# Fitting a nanobody to a NIPSNAP family protein

How do you bind a patch of hydrophobic side chains that is bordered by lysines, arginines and glutamates? That is the problem posed by this site on a NIPSNAP family protein from Oricola. Burying nonpolar surface generally pays, but any charge stripped of water along the way needs a new partner.

Target sequence: MLYEMRVYEHVEGCADKVRQRFIEEVVPRLPGHGIELLGVFTDADSGMLTYLTRYEDEEARDKAWASFGGDEGWKAAKAASEANGPLIAKQHKTVLKPLVPGLPNS

Starting nanobody: QVQLVESGGGLVQAGGSLRLSCAASRSSITDYNMGWYRQAPGKQRELVADILVDGTTRYADSVKGRFTIARDNAKNTAYLQMNSLKPEDTAVYYCNADHVDYGLMSLWGQGTQVTVSS

Co-folded model of the target and the binder:
């Protein structure tokens, strides 16, 4: 299993838009592209969106994101939300090793 | 940071043609899906055409058969050939680059105006 954390540096003033778009347009589409979402958070100080995902391996991760990036519904939603410029300035990706077996169920 | 600059817009009569270019700098477009979007006043920005890293092309229904998207990775440039232009094609046209690994991020050019007079 491959675990990955992604952090988005939002454009100034866009933190709420990034969060709302993620919840409304990204989260519902992730399962259909083979992306398992383990948790979604905001940094308590900066408001930066932070989320954890899991994949079978690196190849599965790369295929899943290529599939997501080509989703026409997502591309339409992204373009509409960014009519006045991009919402995200930078993305950070970190591959993680689990120290405790499994993640708690709700 | 990839930087995108559009060119080739202008005023054209209905039935005419224009070719838009999107030159990228500071990084190669090899790993980017390239796209052209347009936005008319009071309308949402819409996908016109995109071309994926593997060369696959897709078109909005309203432009199929009239527009052709292409990429030249060696020249770091994407193109939109627009034929049989209609007044409804009047918009600001934006080049877009989406890195295949960073699907939530987008890079946008500044836009180029296309105006089709009847």
């Amino acid at each position: 299993m491959l675990y990955e954390m992604r952090v988005y540096e939002h454009v100034e003033g866009c933190a709420d838009k990034v969060r709302q778009r993620f919840i409304e347009e990204v989260v519902p589409r992730l399962p259909g592209h083979g992306i398992e979402l383990l948790g979604v958070f905001t940094d308590a100080d900066s408001g930066m969106l932070t989320y954890l995902t899991r994949y079978e391996d690196e190849e599965a991760r790369d295929k899943a994101w290529a599939s997501f990036g080509g989703d026409e519904g997502w591309k339409a939603a992204k373009a509409a939300s960014e009519a006045n410029g991009p919402l995200i300035a930078k993305q950070h990706k970190t591959v993680l090793k689990p120290l405790v077996p499994g993640l708690p169920n709700s | 940071q990839v930087q995108l600059v559009e060119s080739g817009g202008g005023l054209v009569q209905a039935g005419g043609s224009l070719r838009l270019s999107c030159a990228a700098s500071r990084s190669s477009i090899t790993d980017y899906n390239m796209g052209w979007y347009r936005q008319a006043p009071g309308k949402q920005r819409e996908l016109v055409a995109d071309i994926l890293v593997d060369g696959t092309t897709r078109y909005a229904d309203s432009v199929k058969g009239r527009f052709t998207i292409a990429r030249d990775n060696a020249k770091n440039t994407a193109y939109l050939q627009m034929n049989s232009l209609k007044p409804e094609d009047t918009a600001v046209y934006y080049c877009n680059a989406d890195h295949v690994d960073y699907g939530l991020m987008s890079l946008w050019g500044q836009g180029t105006q296309v105006t089709v007079s009847s």

All structures and binding changes here are computational predictions, not experimental observations. Numbering is sequential along each chain and follows no antibody scheme. Each trial mutates the best nanobody so far, called the parent.

## Trial 1

The mutations are D50→N + R58→P + D101→I + Y102→F. In CDR2, D50 and R58 form salt bridges with target K75 and E72 respectively. In CDR3, the D101 backbone hydrogen-bonds to target R6, and Y102 rests against target Q91 and K93.

The set is predicted to reduce affinity sharply compared with the parent. No reliable pose emerges, so the cause is uncertain, though removing two charged partners at once is a plausible one.

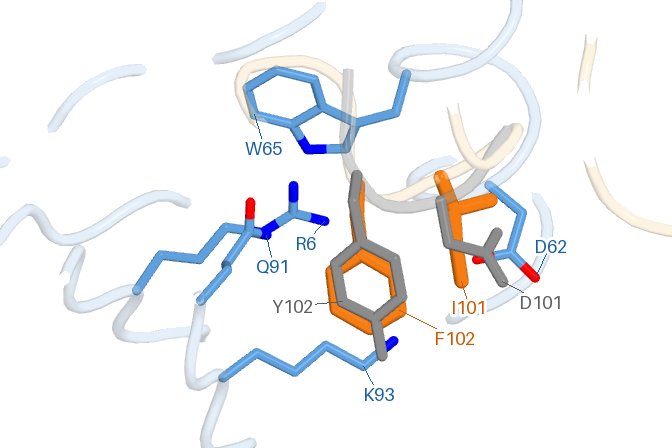
D101→I and Y102→F near target R6, D62, Q91 and K93, with old side chains gray, new ones orange and target residues blue. Throughout, dashed lines are the polar contacts of just the one model drawn; the text goes by what most predictions agree on, which may be fewer bonds.

## Trial 2

R58→Y replaces an arginine that pairs with target E72 and hydrogen-bonds to the G70 backbone, while sitting near the like charge of K75.

In simulations, the variant is predicted to bind less favorably than the parent. Tyrosine only leans on target E72, and the salt bridge from binder D98 to target K75 disappears. The ring apparently does not repay the polar contacts it disturbs.

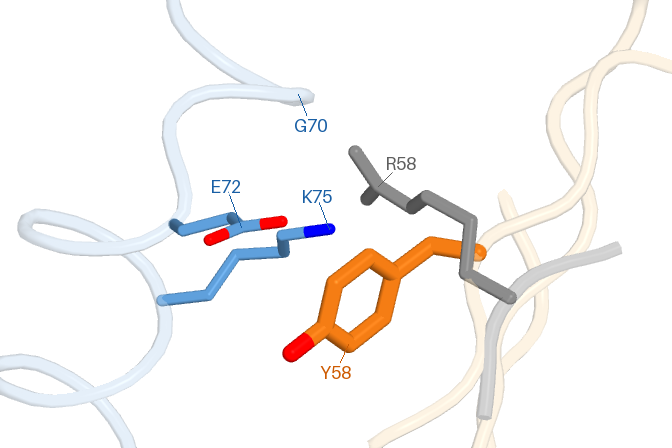
R58→Y beside target G70, E72 and K75.

## Trial 3

R58→G + D98→T + V100→G + Y102→F revisits 58 and 102 and adds two positions. D98 bridges target K75 and K78, while V100 only grazes target W65 and A66.

These mutations are expected to make binding weaker. F102 moves onto target W65, neither glycine holds a contact, and T98 hardly reaches target K78. Lost charge pairing may be responsible, but no single mutation is isolated.

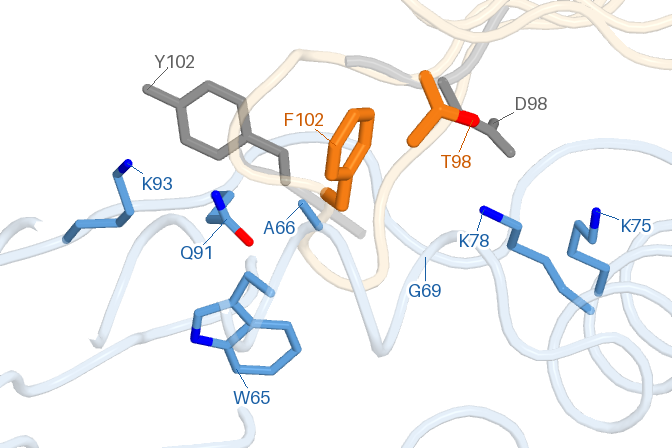
Y102→F and D98→T with target W65, K75, K78, Q91 and K93.

## Trial 4

G103→Y + S106→V changes two small CDR3 residues. The G103 backbone hydrogen-bonds to target W74 and K78, and S106 also bonds to that lysine.

Predicted affinity falls far below the parent's, and the model finds no convincing pose. Crowding by the ring or loss of the serine hydroxyl could contribute.

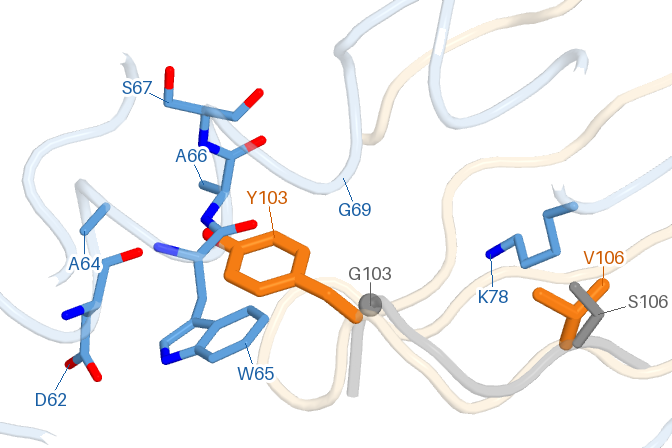
G103→Y and S106→V laid onto the parent's pose, near target W65, A66, G69 and K78.

## Trial 5

D50→Y + G103→T alters the aspartate paired with target K75 and the glycine bonded to target W74 and K78.

The modelled complex is less favorable than the parent's. Y50 lies against target K75, and T103 touches target W65 but loses the bond to W74. The added packing seems too little to offset the missing polar interactions.

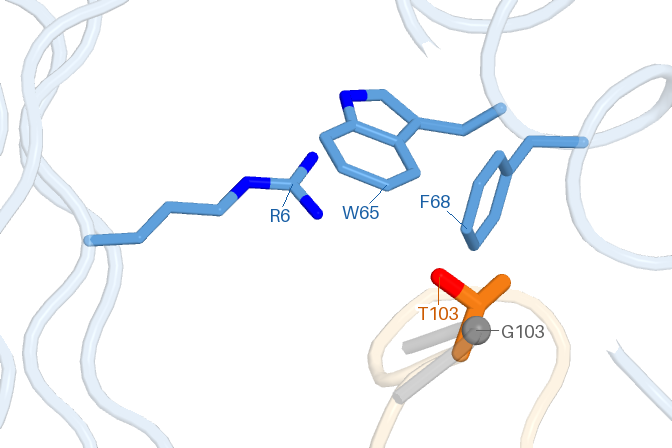
G103→T with target R6, W65 and F68.

## Trial 6

Next is L104→S + S106→D. L104 nestles among target Y8, F22, V26, F68 and W74, and S106 bonds to target K78.

Binding is expected to be much weaker, and no dependable pose remains. Serine probably cannot fill the leucine's hydrophobic pocket, although the new aspartate may share the blame.

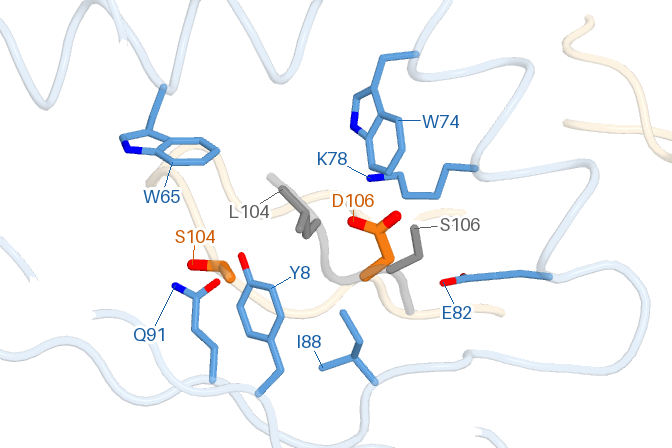
L104→S and S106→D laid onto the parent's pose, near target Y8, W74, K78 and E82.

## Trial 7

Y102→S removes the ring lying against target Q91 and K93.

This is predicted to preserve affinity, and the parent stays. The S102 backbone hydrogen-bonds to target Q91, and binder D101 gains a salt bridge to target K93. Polar contacts can apparently stand in for the ring.

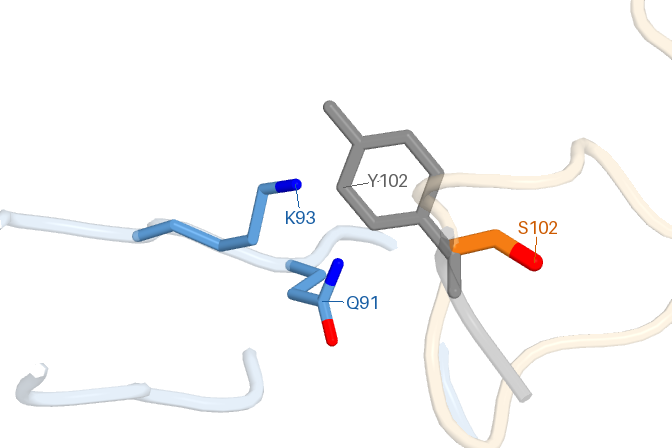
Y102→S beside target Q91 and K93.

## Trial 8

R58→W + D98→E + Y102→N + G103→S changes the partners of target E72, K75 and K78, Q91 and K93, and W74.

This variant is computed to bind less well than the parent. W58 hydrogen-bonds to target E72, E98 bridges only target K78, N102 touches target Q91, and S103 keeps glycine's backbone bonds. Binder M105 also loses its hold on target K78 and Q91, so the cost may be spread over several changes.

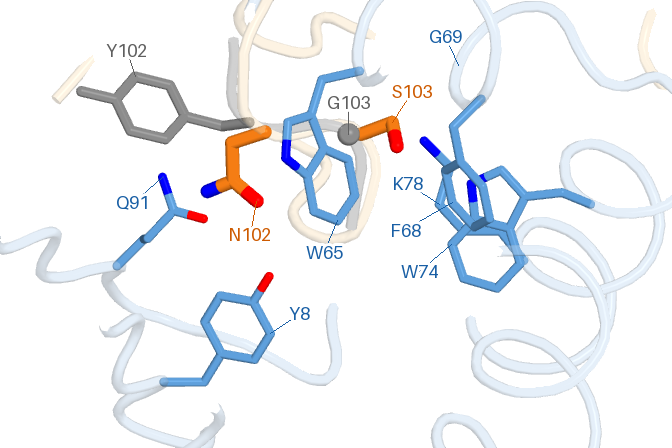
G103→S and Y102→N with target W65, W74, K78 and Q91.

## Trial 9

D101→S + Y102→D shifts a negative charge one step along CDR3. D101 bonds through its backbone to target R6 but lies near the acidic D62, while Y102 covers target Q91 and K93.

The pair is expected to make binding tighter, and the variant becomes the new parent. S101 keeps the backbone bond and adds one to target K93, while D102 hydrogen-bonds to target Q91. Less repulsion from target D62 is a likely contributor, though neither mutation is tested alone.

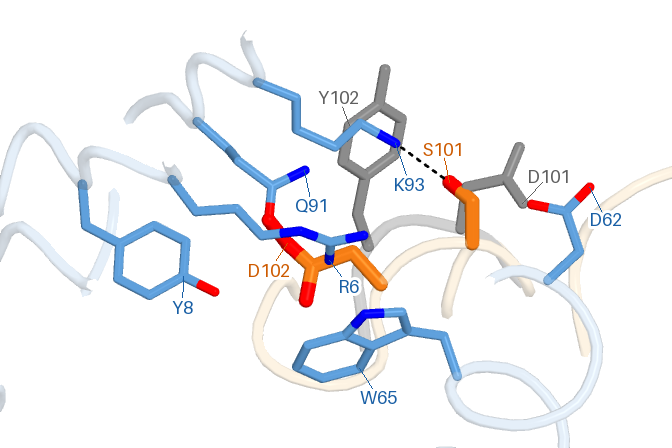
D101→S and Y102→D with target R6, D62, Q91 and K93.

## Trial 10

G103→P replaces a flexible residue that holds target W74 and K78 through its backbone alone.

Proline is predicted to enhance affinity and is carried forward. Both backbone bonds survive, and the ring settles against target W65, F68 and G69. It probably adds nonpolar contact while stiffening the loop in a suitable shape.

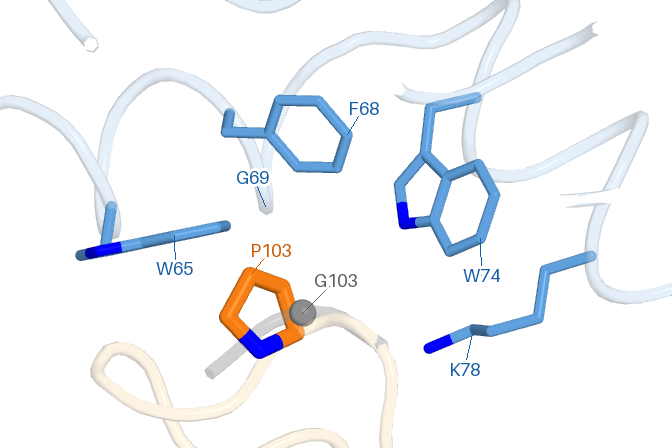
G103→P among target W65, F68, G69, W74 and K78.

## Trial 11

In D50→Y + R58→Y + V100→L + S106→F, the first two replace the salt-bridge partners of target K75 and E72. V100 now shares a backbone hydrogen bond with target A66, and S106 bonds to target K78 and E82.

The variant is predicted to bind far less favorably than the parent. Y50 contacts target G69 and K75, and F106 lies on target W74, K78 and E82, but Y58 disengages and L100 only brushes the surface. Trading polar partners for bulk seems to suit this charged border poorly.

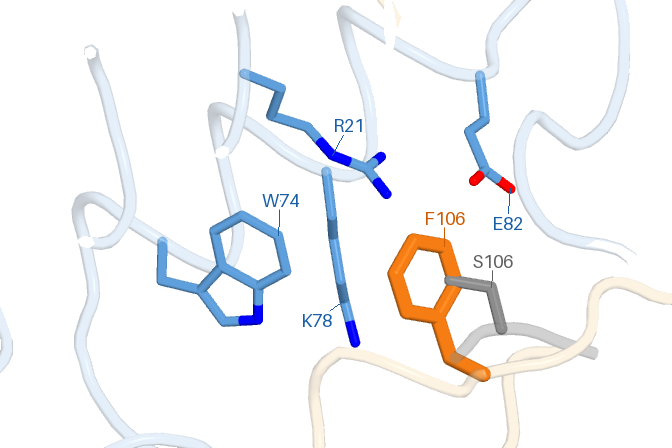
S106→F with target R21, W74, K78 and E82.

## Trial 12

V100→S changes the residue that touches target A66 and bonds to its backbone.

Binding is expected to be about the same, so the parent is kept. Serine preserves both interactions, suggesting that the backbone matters most here. The bridge from binder D98 to target K75 and the backbone bond from binder M105 to target K78 vanish at no evident cost.

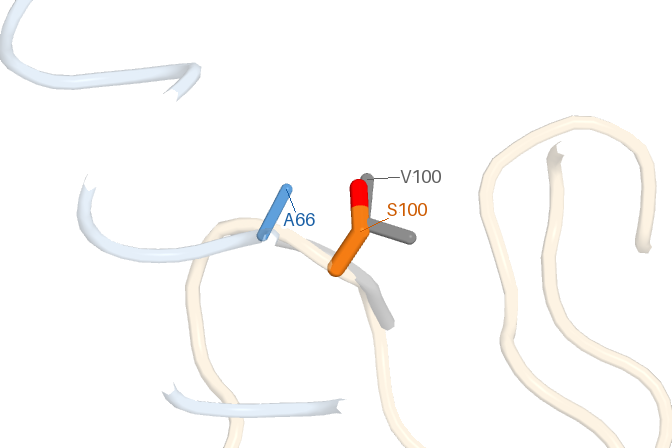
V100→S beside target A66.

## Trial 13

The mutations are D102→Y + M105→R. In the current parent, D102 forms salt bridges with target R6 and K93 and bonds to Q91. M105 lies along target I88, K90 and Q91.

Predicted affinity is essentially unchanged, and the parent stays. Y102 returns to target Q91 and K93, while R105 touches target I88 and hydrogen-bonds to the A89 backbone. These gains may balance the lost salt bridges.

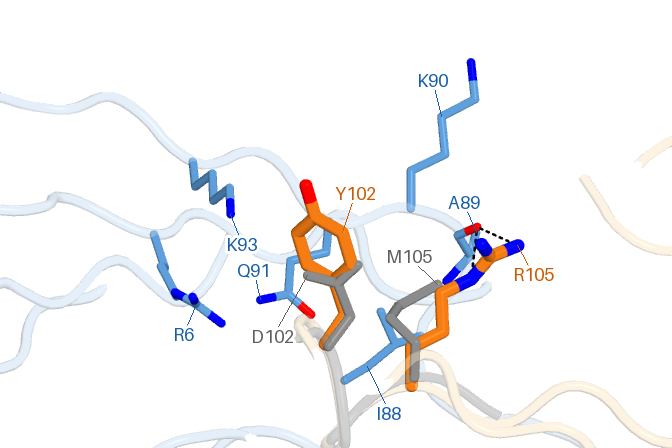
M105→R and D102→Y with target R6, I88, A89, Q91 and K93.

## Trial 14

N33→R + L104→I alters a CDR1 residue that skims target G69 and G70, along with the leucine in the hydrophobic pocket.

The computed binding is far less favorable than the parent's. R33 finds no lasting partner, and I104 keeps most pocket contacts but loses target F68. Branching closer to the backbone may spoil the fit, but these modest changes don't fully explain so large a drop, and R33 could contribute.

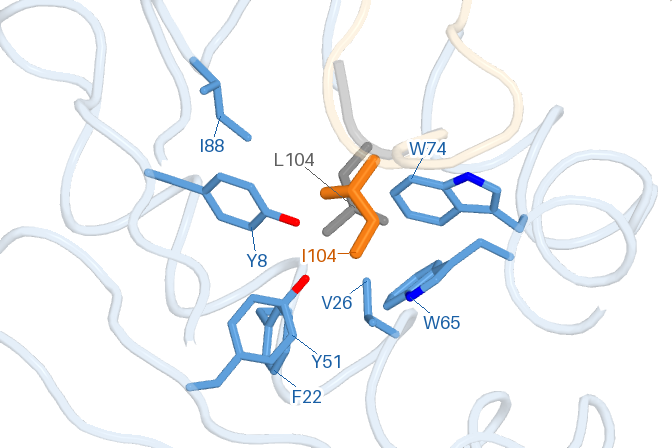
L104→I among target Y8, F22, V26, W65 and W74.

## Trial 15

N33→H + T57→I + D102→Y + P103→G changes two residues with little or no target contact. It also reverts the aspartate paired with target R6 and K93 and the proline against target W65, F68 and G69.

Together these are expected to weaken binding. H33 gains contacts with target A66 and G69, and I57 makes none. The proline's packing and the salt bridges at 102 are gone, as is the bridge from binder D50 to target K75, which plausibly outweighs the gains.

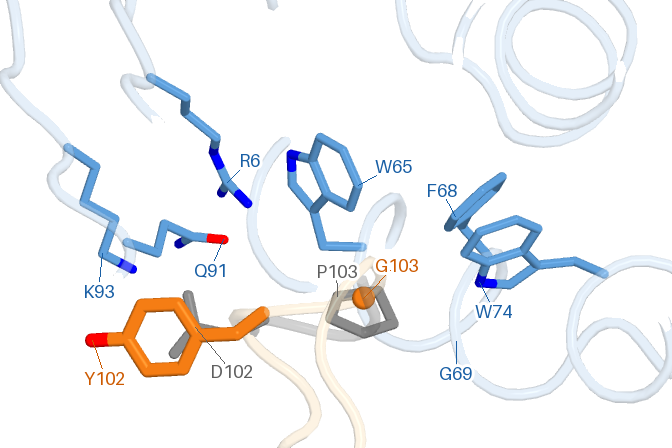
P103→G and D102→Y with target R6, W65, F68, G69 and K93.

## Trial 16

R58→Y + P103→Y puts tyrosines in place of the arginine on target G70 and E72 and the proline on target W65, F68 and G69.

The pair is predicted to reduce affinity greatly. Y58 has no stable contact, and Y103 keeps its backbone bonds but exchanges target F68 for A66. R58→Y was already unfavorable alone, so the share due to Y103 is unclear.

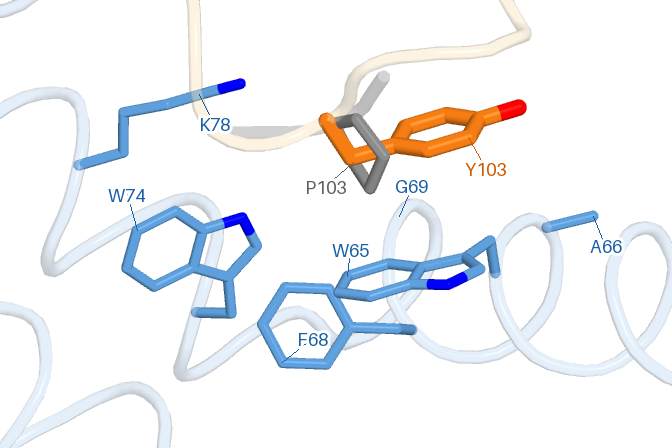
P103→Y with target W65, A66, F68 and G69.

## Trial 17

D102→E + P103→Y lengthens the acid bridging target R6 and K93 and again replaces the proline on target W65, F68 and G69.

In simulations, the variant is predicted to bind less favorably than the parent. E102 merely touches target Q91, while Y103 turns toward target R6 and W65, giving up the backbone bonds to W74 and K78. The larger side chains probably unsettle the loop.

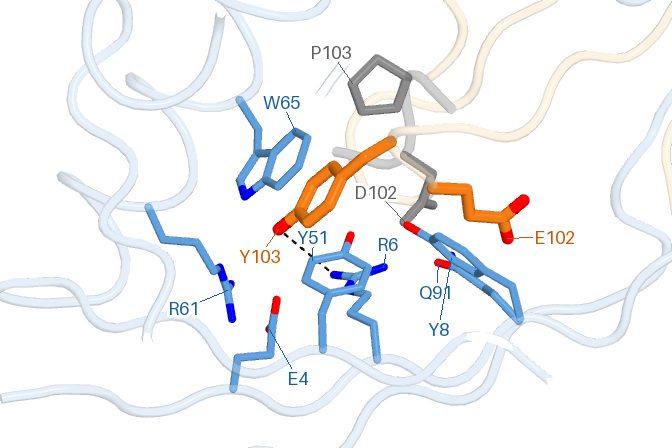
P103→Y and D102→E with target R6, W65 and Q91.

## Trial 18

The set is D31→N + R58→N + D102→S + M105→V. D31 has no regular partner, R58 pairs with target E72, D102 with target R6 and K93, and M105 lies along target I88, K90 and Q91.

These are expected to tighten binding, and the variant becomes the parent. V105 fits against target Y8, I88 and Q91, S102 hydrogen-bonds to target Q91 and K93, N58 makes only glancing contact, and N31 stays free. Binder Y37, N96 and W108 gain contacts with target K78. A better overall seating may outweigh the lost salt bridges, but no one mutation can take the credit.

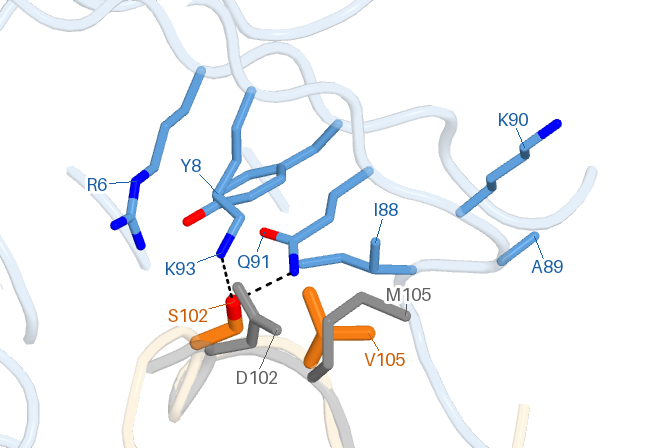
M105→V and D102→S with target Y8, I88, Q91 and K93.

## Trial 19

S102→I + L104→Y changes the serine bonded to target Q91 and K93 and the leucine surrounded by target Y8, F22, V26, W65, F68 and W74.

Predicted affinity drops far below the parent's, with no trustworthy pose to inspect. Tyrosine may be too large and polar for the pocket, and isoleucine offers no side-chain hydrogen bond.

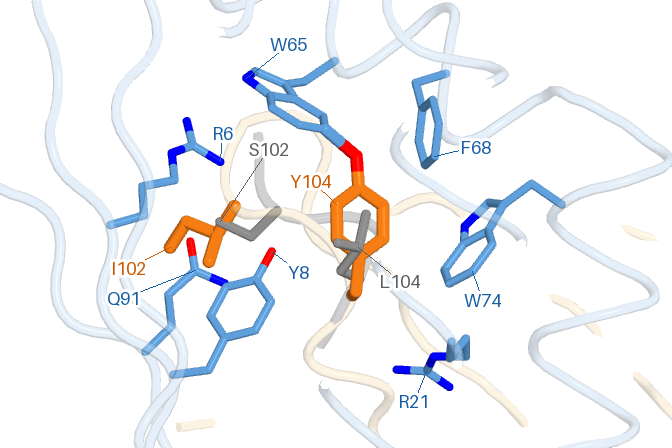
L104→Y and S102→I laid onto the parent's pose, near target Y8, W65, F68, W74 and Q91.

## What this target wants

The best design comes from trial 18 and is predicted to bind far better than the start, with a confidently modelled interface. Relative to the start, it carries D31→N + R58→N + D101→S + Y102→S + G103→P + M105→V.

Final nanobody: QVQLVESGGGLVQAGGSLRLSCAASRSSITNYNMGWYRQAPGKQRELVADILVDGTTNYADSVKGRFTIARDNAKNTAYLQMNSLKPEDTAVYYCNADHVSSPLVSLWGQGTQVTVSS

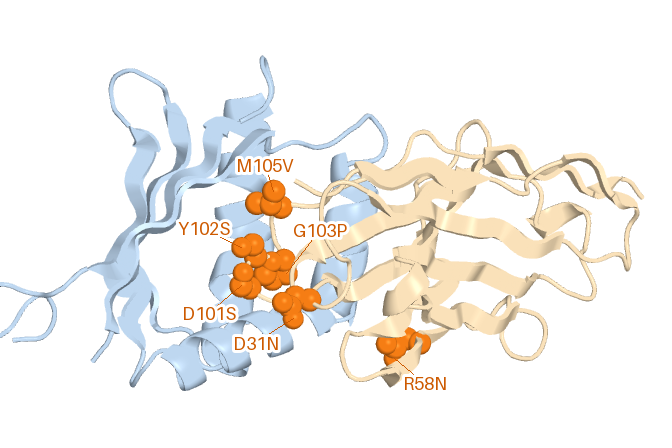
The final complex, with the target pale blue, the binder pale orange and side chains that differ from the start as orange spheres.

The predictions favor a compact nonpolar stretch in CDR3, with L104 in the target's aromatic pocket and P103 against target W65, F68 and G69. Proline is the only improvement isolated by a single mutation. Every replacement of L104 fares much worse, though always alongside another change. Valine fits at 105 beside target I88, but that position looks more tolerant.

Around this core, the predictions favor small polar side chains: a neutral serine at 101 near target D62, a hydrogen-bonding residue at the permissive position 102, and serine at 106. Binder D50 and D98 supply acids for target K75 and K78, while framework Y37, R45 and W108 cover the target from K78 to A83. Position 100 seems to work mainly through its backbone, and 58 can give up its salt bridge in a suitable combination.

Going by these models, avoid replacing L104, removing the acids that face K75 and K78, or putting aromatic rings at binder positions 50, 58, 103 and 106, bearing in mind that most of that evidence comes from combined mutations.